# Notebook: an antibody Fv against a Dyadobacter dehydratase

## The starting design and how it sat

The target was 3-hydroxyacyl-[acyl-carrier-protein] dehydratase from Dyadobacter, an enzyme of fatty acid synthesis. The binder was an antibody Fv, with a heavy chain (HC) and a light chain (LC). Every statement about binding here was inferred from predicted structures; nothing was measured. Residues were numbered by plain position along each chain, not by an antibody scheme.

Target sequence: MFLNSLYTVRSIDQEEGVIMAEIRLDASHPIYRGHFPGMPVTPGVIQLEIVKEIMQQHLGRKLRLKNMRTCKFLQILNPEETPVVNIGIKFTDGEFLEVMSSGSFKETVYFKAQSSYA

Starting binder: VH: QVQLVQSGAEVRKPGASVTVSCKTSGYTSTNRKTVWVRQAPGQGLEWMGVISPSSGDAYFAQKFKGRVTLTRDTSTSTVFMELSSLRSDDTAIYYCARAGFSKEYLFFAYSLDFWGQGTLVTVSS VL: DIVMTQSPLSLPVTPGEAASISCRSSQSLLNNEGYNYLDWYLQKPGQSPQLLIYLGSNRYTGVPHRFSGSGSGTEFTLKISRVEAEDVGVYYCMQSRGDRTFGQGTKVEIK

Computed backbone of the complex, before any changes:
């Protein structure tokens, strides 16, 4: 659980199956000592866990990753350089919850993923 | 319907301040930023600054730093632009506009997809 | 600041003819995903600006198909395939790759 430890949610909205959240990363979090002294890097698996945590909180559901269809990490996310991140989540609820997600700030995209959850 | 409704025309003397309001409706405004743009008579468009209604974070074009203040009142869904130390060349129509989000690409496109009707501010001695 | 330069600044057109407006930026407007942070706006006489094209080439909802945007990086074009009387006004490009800046505007009028 990284919510309110590694990051906080500054705001969250939903418009017709799209969640838009703004988060703030804590560059002083212990995870950044292991990743890496002098150049903090937010690990990709943690970026994806942030997406899951935001969905669980906002939707009021426990989610279990069923499938990671695609996942791209496009730019190193350094919390000292980019402490604020916009999280976009498009979802469609059917047999499984089908999800497209991204993390970005201003003109830069840090990750994109397509996944499904039970 | 998405709407941005601005306050009425203002007349001021040089050295005074003016506040223009922008009341938003038809969308959840917590993450949608509000941008301010002005247009002097017979001139082009000039970006002034942007505010996040949720956090109150704002930043401004360098030309306006120190003279412009952006604030919001979340209970009324209203954003305010105050311009101080007015000069005659601040005579312009002032617009608020909503920053766009691309649902297709899942990121902010930063385009200005809805605009207020404009507020004429006249600065004359 | 990123400087946006439009040409022409004045464009008299005959209804039914095509029109083309050019916009050049002082820096590349591409992001790391290859999207161009370039918009086109129309300001009809006496009205607020309205969004026509976003991210270089995407037509905004409700905009007629006669409007198209093209280009990449530093050079962009707005085309109107068949100008109608309702298309008169001033066209602006705007970049949002950095702090937003507008071109000078291109006044399109019927002649």
């Amino acid at each position: 659980m990284f919510l309110n430890s590694l990051y906080t949610v500054r705001s969250i909205d939903q418009e017709e199956g799209v969640i838009m959240a703004e988060i703030r990363l804590d560059a002083s979090h212990p995870i950044y000592r292991g990743h890496f002294p002098g150049m903090p890097v937010t690990p990709g698996v943690i970026q994806l866990e942030i997406v899951k945590e935001i969905m669980q909180q906002h939707l009021g559901r426990k989610l279990r990753l069923k499938n990671m269809r695609t996942c791209k990490f496009l730019q190193i996310l350094n919390p000292e350089e980019t402490p604020v991140v916009n999280i976009g989540i498009k979802f469609t609820d059917g047999e499984f919850l089908e999800v497209m997600s991204s993390g970005s700030f201003k003109e830069t995209v840090y990750f994109k993923a397509q996944s499904s959850y039970a | 319907q998405v709407q941005l409704v601005q306050s009425g025309a203002e007349v001021r003397k040089p050295g005074a301040s003016v506040t223009v309001s922008c009341k938003t409706s038809g969308y959840t405004s917590t993450n949608r930023k509000t941008v301010w743009v002005r247009q002097a008579p017979g001139q082009g468009l000039e970006w002034m600054g942007v505010i996040s209604p949720s956090s109150g974070d704002a930043y401004f074009a360098q030309k306006f730093k120190g003279r412009v203040t952006l604030t919001r009142d979340t209970s009324t869904s209203t954003v305010f632009m105050e311009l101080s130390s007015l000069r005659s060349d601040d005579t312009a129509i002032y617009y608020c506009a909503r920053a766009g989000f691309s649902k297709e690409y899942l990121f902010f496109a930063y385009s200005l997809d809805f605009w207020g009707q404009g507020t004429l501010v006249t600065v004359s001695s | 600041d990123i400087v946006m330069t439009q040409s022409p600044l004045s464009l008299p057109v005959t209804p039914g003819e095509a029109a083309s407006i050019s916009c050049r930026s002082s820096q590349s407007l591409l992001n790391n995903e290859g999207y161009n942070y370039l918009d086109w706006y129309l300001q009809k006489p006496g009205q607020s600006p309205q969004l026509l094209i976003y991210l270089g080439s995407n037509r905004y909802t409700g905009v007629p198909h006669r409007f198209s945007g093209s280009g990449s990086g530093t050079e962009f074009t707005l085309k109107i395939s068949r100008v109608e009387a309702e298309d008169v006004g001033v066209y602006y490009c705007m970049q949002s790759r950095g702090d937003r800046t507008f071109g000078q505007g291109t006044k399109v009028e019927i002649k």

The modelled binder lay across several target strands. At one end, the first HC loop met a polar, acidic patch: HC Thr30 and Asn31 hydrogen-bonded to target Asp13, and HC Arg32 formed a salt bridge with target Glu15. HC Asp57, in the second loop, paired with target Arg10.

In the middle, the third HC loop supplied greasy contacts. HC Phe101 packed against target Val18 and Met20, and HC Leu106 lay against Gly88, Lys90, Met100 and Ser101. At the other end, the LC met target Glu107, Thr108, Val109 and Lys112.

Each mutant below was compared with the parent, meaning the best design so far.

## The Lys106 and Glu107 edge

The first mutant carried two replacements, HC p.Tyr110Arg and LC p.Tyr37Phe. In this model, the pair appeared to leave the binder better at binding the target, and the mutant became the parent. HC Tyr110 had packed on target Lys106 and hydrogen-bonded to its backbone; Arg110 kept the packing but not the hydrogen bond. LC Phe37 still packed on target Glu107, as Tyr37 had, without the tyrosine's hydroxyl. These contacts did not explain the gain, and the two replacements were not separated.

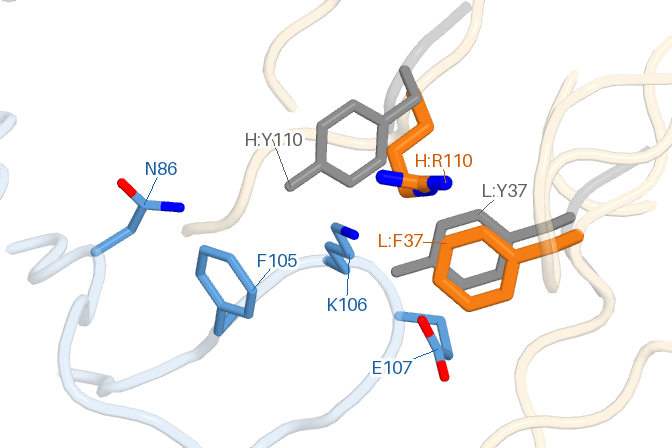
Close-up of HC p.Tyr110Arg and LC p.Tyr37Phe, with the old side chains in gray, the new ones in orange and target residues Asn86, Phe105, Lys106 and Glu107 in blue. In every panel, a dashed line is a polar contact in that particular model; the text goes by what most predictions agree on, which may be fewer bonds.

The next mutant combined HC p.Tyr105Ser with HC p.Arg110Tyr, which restored the original tyrosine. With both in place, engagement with the target would likely be impaired, so the parent stayed. The predicted pose shifted. Tyr110 no longer packed on target Lys106 and only grazed Asp13, Met20 and Asn86, while Ser105 lost the parent tyrosine's slight contact with Ser102. Elsewhere, HC Lys103 lost its salt bridge with target Glu16, and LC Asn31 lost its hydrogen bond to the backbone of Glu107. New contacts, including HC Phe101 against Glu15, evidently did not compensate. Neither replacement could be blamed alone.

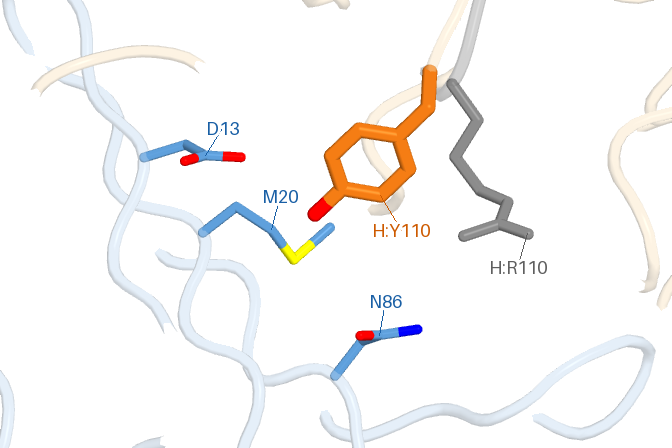
Close-up of HC p.Arg110Tyr, with the earlier binder laid onto the new pose and target residues Asp13, Met20 and Asn86 drawn.

## The first and second HC loops

HC p.Arg32Gln and HC p.Ser52Ile were made together. The double mutant's engagement with the target likely faded severely, and the parent was kept. In the parent, Arg32 formed a salt bridge with target Glu15, while Ser52 only brushed Glu22. The mutant's contacts could not be placed reliably. Glutamine is uncharged and cannot form that salt bridge, which probably contributed, but the share due to isoleucine was unknown.

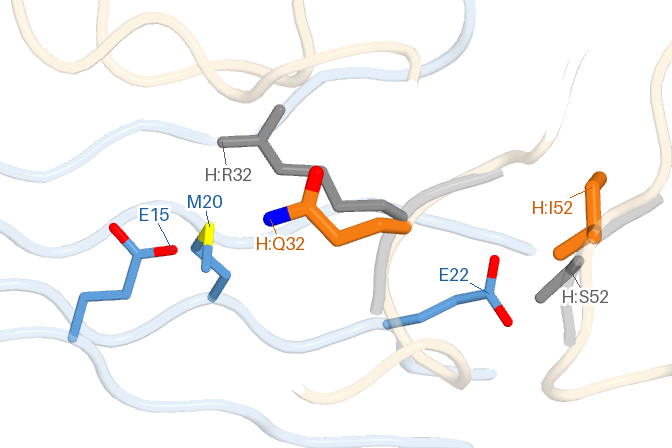
Close-up of HC p.Arg32Gln and HC p.Ser52Ile, with target residues Glu15, Met20 and Glu22 drawn.

HC p.Ser55Asn followed, in the second loop. In this model, it appeared to leave the binder no better or worse at binding the target, and the parent was unchanged. Ser55 had lightly touched target Arg10; Asn55 lightly touched both Arg10 and Glu22. One small polar side chain had replaced another at the margin, which probably explains the flat result.

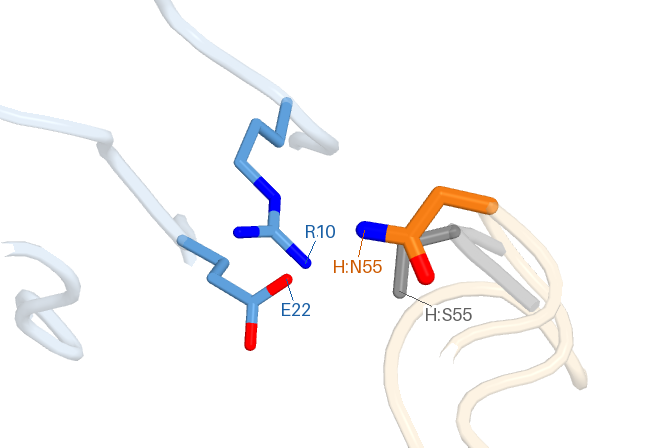
Close-up of HC p.Ser55Asn, with target residues Arg10 and Glu22 drawn.

HC p.Thr30Ser then trimmed a methyl group in the first loop. With this replacement, engagement with the target would likely be preserved, and the parent was again unchanged. In the current parent, the Thr30 side chain made only slight contact with target Asp13, and Ser30 made only slight contact with Ser11. Both residues carry a hydroxyl, and neither side chain was doing much, so little was probably at stake.

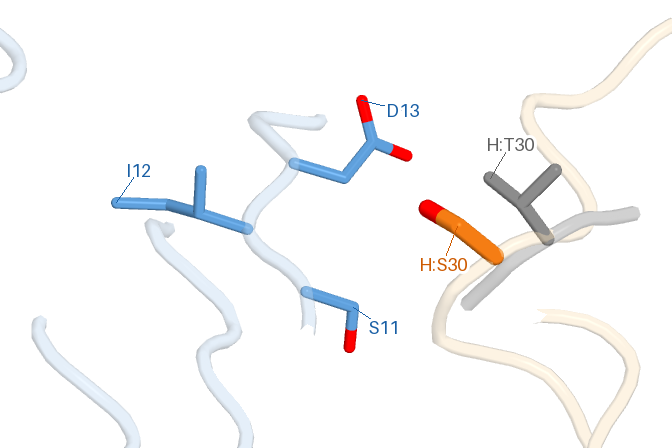
Close-up of HC p.Thr30Ser, with target residues Ser11, Ile12 and Asp13 drawn.

## The first LC loop and HC Leu106

LC p.Asn31Lys was tried alone. The mutant's engagement with the target likely faded severely, so the parent stayed. Asn31 had packed on target Glu107 and hydrogen-bonded to its backbone. Lys31 kept the packing but lost the hydrogen bond. Nearby, LC Arg97 stopped packing on Glu107 and LC Glu33 stopped packing on Val109; farther off, HC Leu106 lost contact with Gly88. Opposite charge alone, lysine facing glutamate, apparently did not make up for these losses.

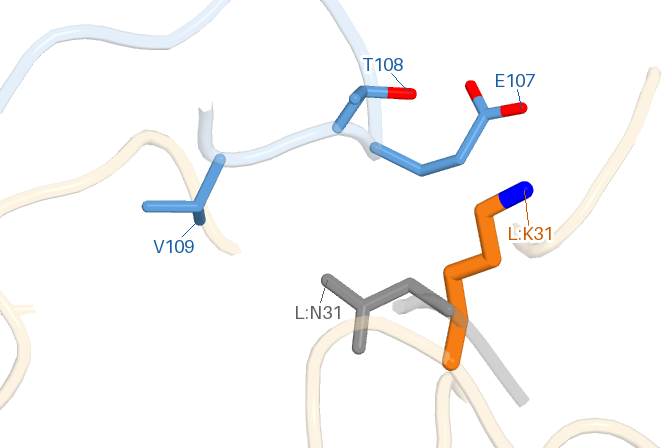
Close-up of LC p.Asn31Lys, with target residues Glu107, Thr108 and Val109 drawn.

The next mutant paired HC p.Leu106Phe with LC p.Asn32Val. In this model, the pair appeared to leave the binder far worse at binding the target, and the parent was retained. Leu106 had packed on target Gly88, Lys90, Met100 and Ser101, with its own backbone hydrogen-bonded to Ser102. LC Asn32 had used its side chain to hydrogen-bond to the backbone of Val109. No dependable contacts were predicted for the mutant. Valine's side chain cannot form a hydrogen bond, and phenylalanine is bulkier than leucine; either change could have contributed.

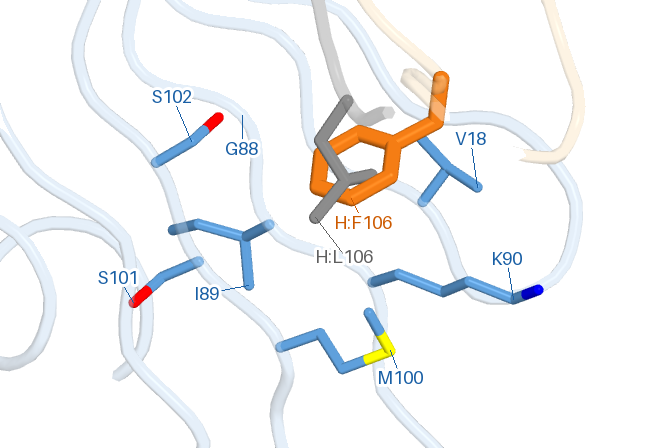
Close-up of HC p.Leu106Phe, with target residues Val18, Gly88, Ile89, Lys90, Met100, Ser101 and Ser102 drawn.

LC p.Asn31Lys returned, this time with LC p.Asn32Thr. If the binder took on both, its engagement with the target would likely be severely impaired; the parent held. The parent's two asparagines had each hydrogen-bonded to target backbone, at Glu107 and Val109. The mutant's own contacts remained uncertain. Lys31 had already looked very damaging alone, so this result said little about Thr32.

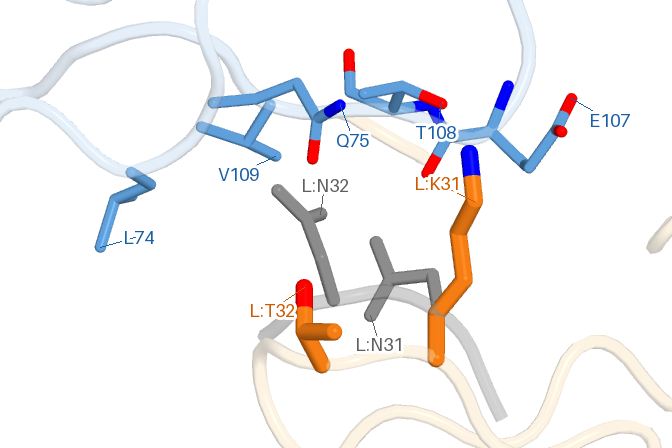
Close-up of LC p.Asn32Thr and LC p.Asn31Lys, with the mutant laid onto the earlier design's pose and target residues Leu74, Gln75, Glu107, Thr108 and Val109 drawn.

## The third HC loop over Met20 and Gly88

HC p.Phe101Tyr added a hydroxyl to an aromatic ring. The mutant's engagement with the target likely intensified, and it became the new parent. Phe101 had packed on target Val18 and Met20; Tyr101 kept Met20 but not Val18. Meanwhile, HC Lys103 gained packing and a salt bridge with target Glu15. That added pairing of opposite charges may account for the gain, since no hydrogen bond from the new tyrosine was predicted.

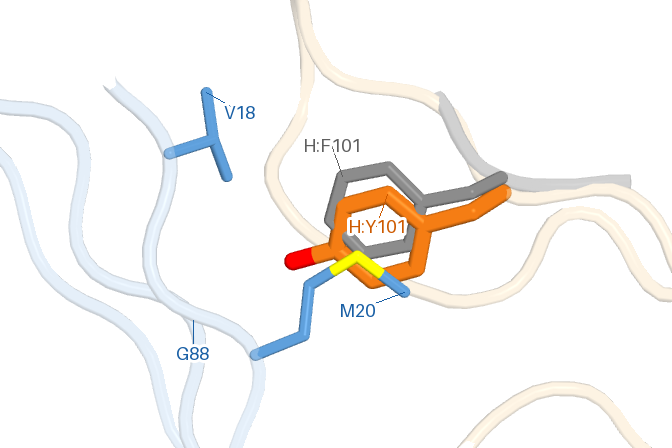
Close-up of HC p.Phe101Tyr, with target residues Val18, Met20 and Gly88 drawn.

HC p.Asp57Pro and HC p.Leu106Asp were then combined. In this model, they appeared to leave the binder far worse at binding the target, and the parent stayed. Asp57 had formed a salt bridge with target Arg10, which proline cannot do. Leu106 had filled the greasy contact around Gly88 and Met100, where aspartate would bring a charge. Both changes were plausible causes, but the mutant had no trustworthy pose and the two were not tested apart.

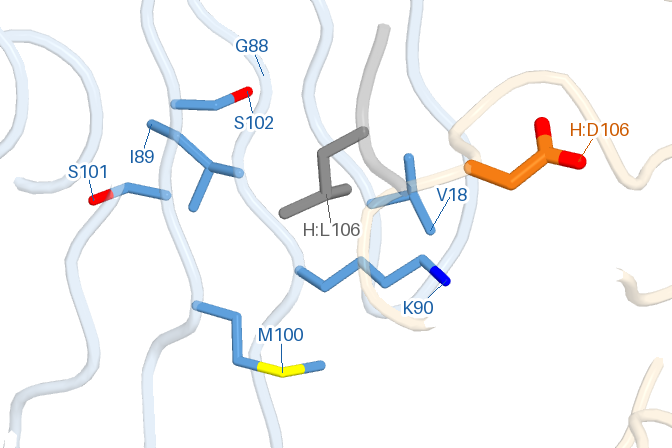
Close-up of HC p.Leu106Asp, with target residues Val18, Gly88, Ile89, Lys90, Met100, Ser101 and Ser102 drawn.

## Charged partners at Glu15 and Lys112

HC p.Arg32Met tested Arg32 on its own. With methionine there, engagement with the target would likely be severely impaired, and the parent was unchanged. The salt bridge between Arg32 and target Glu15 disappeared, and Met32 made no lasting contact. HC Lys103 also lost its packing on Val18, while HC Lys33 gained a salt bridge with Glu22. The loss of positive charge beside Glu15 was the likeliest reason, consistent with the earlier glutamine mutant.

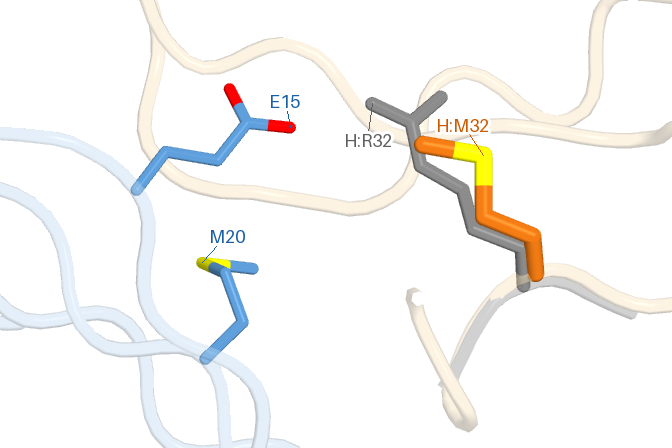
Close-up of HC p.Arg32Met, with target residues Glu15 and Met20 drawn.

LC p.Glu33Asp shortened an acidic side chain by one carbon. The mutant's engagement with the target likely intensified, and it became the parent. Asp33 kept the salt bridge with target Lys112 and the packing on Leu74 and Val109, and it also packed on Lys112. HC Arg110 newly packed on target Glu107. The shorter acid apparently suited this spot while preserving the charge pairing.

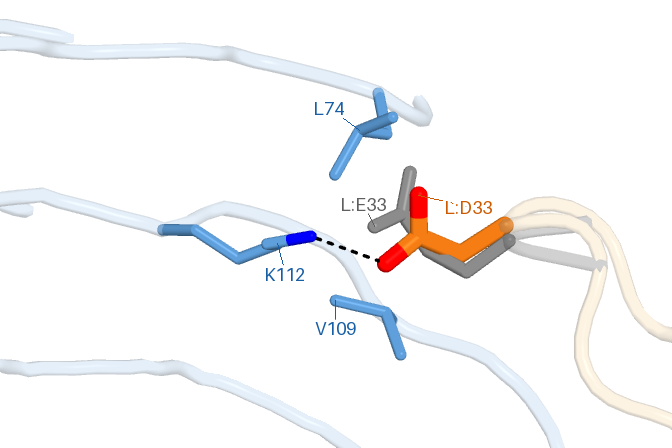
Close-up of LC p.Glu33Asp, with target residues Leu74, Val109 and Lys112 drawn.

## HC Tyr105 and the Asp13 corner

HC p.Tyr105Gly removed a whole side chain from the third loop. In this model, it appeared to leave the binder far worse at binding the target, so the parent remained. Tyr105 had made no lasting target contact, and Gly105 could not be placed with confidence. Direct contacts therefore did not explain the drop. Glycine is more flexible, and the loop may have been less well held.

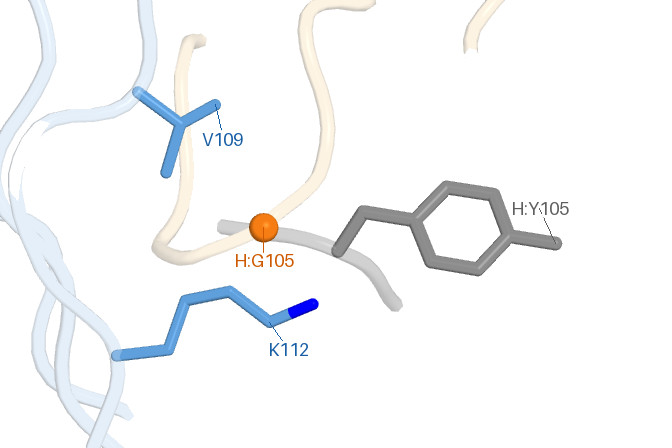
Close-up of HC p.Tyr105Gly, with the mutant laid onto the earlier design's pose and target residues Val109 and Lys112 drawn.

HC p.Thr28Ser and HC p.Ser54Ala came together. With both, engagement with the target would likely be impaired, and the parent was kept. Ser28 gained a hydrogen bond to target Asp13, but HC Ser29 lost its hydrogen bond and packing there, and HC Thr30 lost a backbone hydrogen bond to the same residue. Ala54 made only slight contacts with Arg10 and Ser11, where Ser54 had lightly touched Ser11 and Glu22. The net loss around Asp13 may explain the result, though neither replacement was isolated.

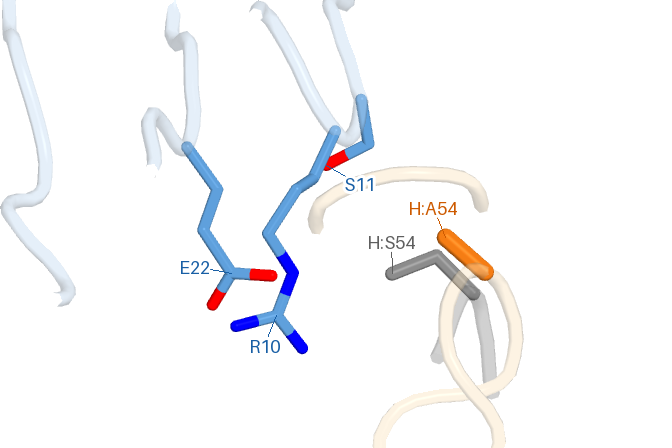
Close-up of HC p.Ser54Ala, with target residues Arg10, Ser11 and Glu22 drawn.

HC p.Asn31Thr changed the neighboring position. The mutant's engagement with the target likely faded severely, and the parent stayed. Asn31 had hydrogen-bonded to target Ser11 and to the backbone of Met20, and had packed on Met20. Thr31 packed on Asp13 instead. The Asp13 contacts of HC Ser29 and Thr30 were lost too, although HC Arg32 gained a salt bridge with Asp13. Threonine is polar but shorter, and probably could not replace asparagine's contacts.

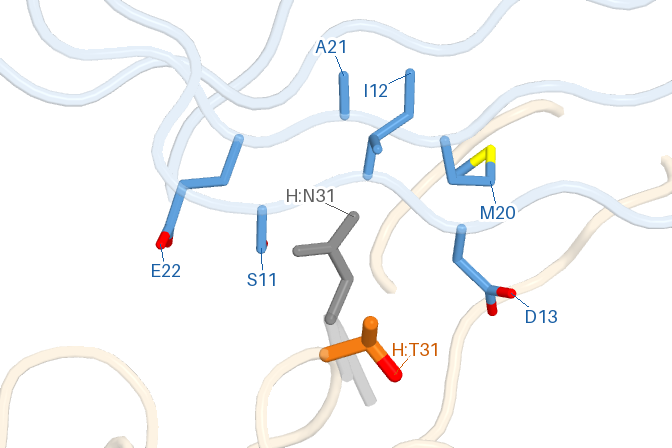
Close-up of HC p.Asn31Thr, with target residues Ser11, Ile12, Asp13, Met20, Ala21 and Glu22 drawn.

## LC position 30

LC p.Leu30Val replaced one greasy side chain with a smaller one. In this model, it appeared to leave the binder no better or worse at binding the target, and the parent was unchanged. Neither Leu30 nor Val30 made a lasting target contact, which fits the steady prediction.

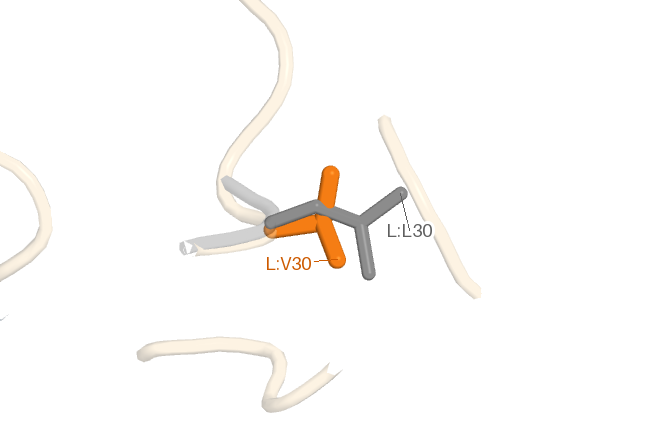
Close-up of LC p.Leu30Val, with no target residue close enough to be drawn.

## The best design and what this target wanted

The overall best was the parent that carried HC p.Tyr110Arg, HC p.Phe101Tyr, LC p.Tyr37Phe and LC p.Glu33Asp. It was predicted to bind far better than the starting design.

Best binder: VH: QVQLVQSGAEVRKPGASVTVSCKTSGYTSTNRKTVWVRQAPGQGLEWMGVISPSSGDAYFAQKFKGRVTLTRDTSTSTVFMELSSLRSDDTAIYYCARAGYSKEYLFFARSLDFWGQGTLVTVSS VL: DIVMTQSPLSLPVTPGEAASISCRSSQSLLNNDGYNFLDWYLQKPGQSPQLLIYLGSNRYTGVPHRFSGSGSGTEFTLKISRVEAEDVGVYYCMQSRGDRTFGQGTKVEIK

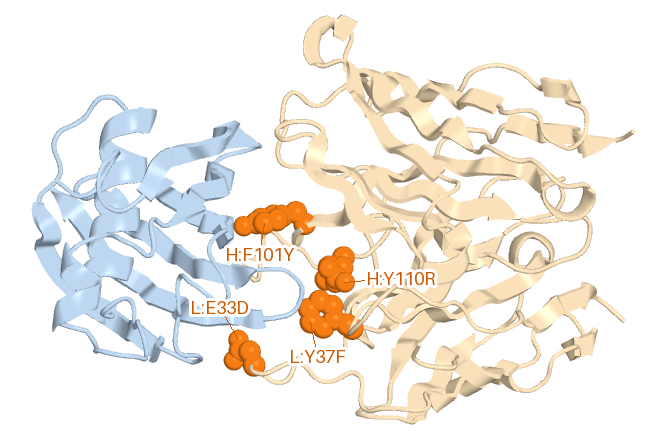
The whole complex, with the target in pale blue, the binder in pale orange and the side chains that differ from the start shown as orange spheres.

The predictions favored positive charge facing target Glu15. HC Arg32 was the clearest case: methionine alone looked very damaging, and glutamine did too, though alongside another change. HC Lys103 also paired with Glu15 and Glu16 in the best design. HC Asn31 was best left as asparagine, reaching Ser11 and the backbone of Met20.

In the center, the predictions favored an aromatic residue at HC 101, with tyrosine ahead of phenylalanine, and leucine at HC 106. Phenylalanine and aspartate at 106 both accompanied large predicted losses, but always with a second replacement. HC Tyr105 was worth keeping despite its lack of lasting contact.

On the LC side, the predictions favored asparagine at 31 and a short acid at 33, facing Lys112. Lysine at 31 was to be avoided. Asparagine at 32 also looked useful, but its replacements were never tested alone. Arginine at HC 110 with phenylalanine at LC 37 was favored as a pair, with individual credit unresolved. HC Asp57, opposite Arg10, was likewise worth keeping, on weaker evidence.

Conservative changes at HC 30, HC 55 and LC 30 made little predicted difference. The larger risks lay in removing a charge that had a partner, or a side chain that hydrogen-bonded to the target's backbone.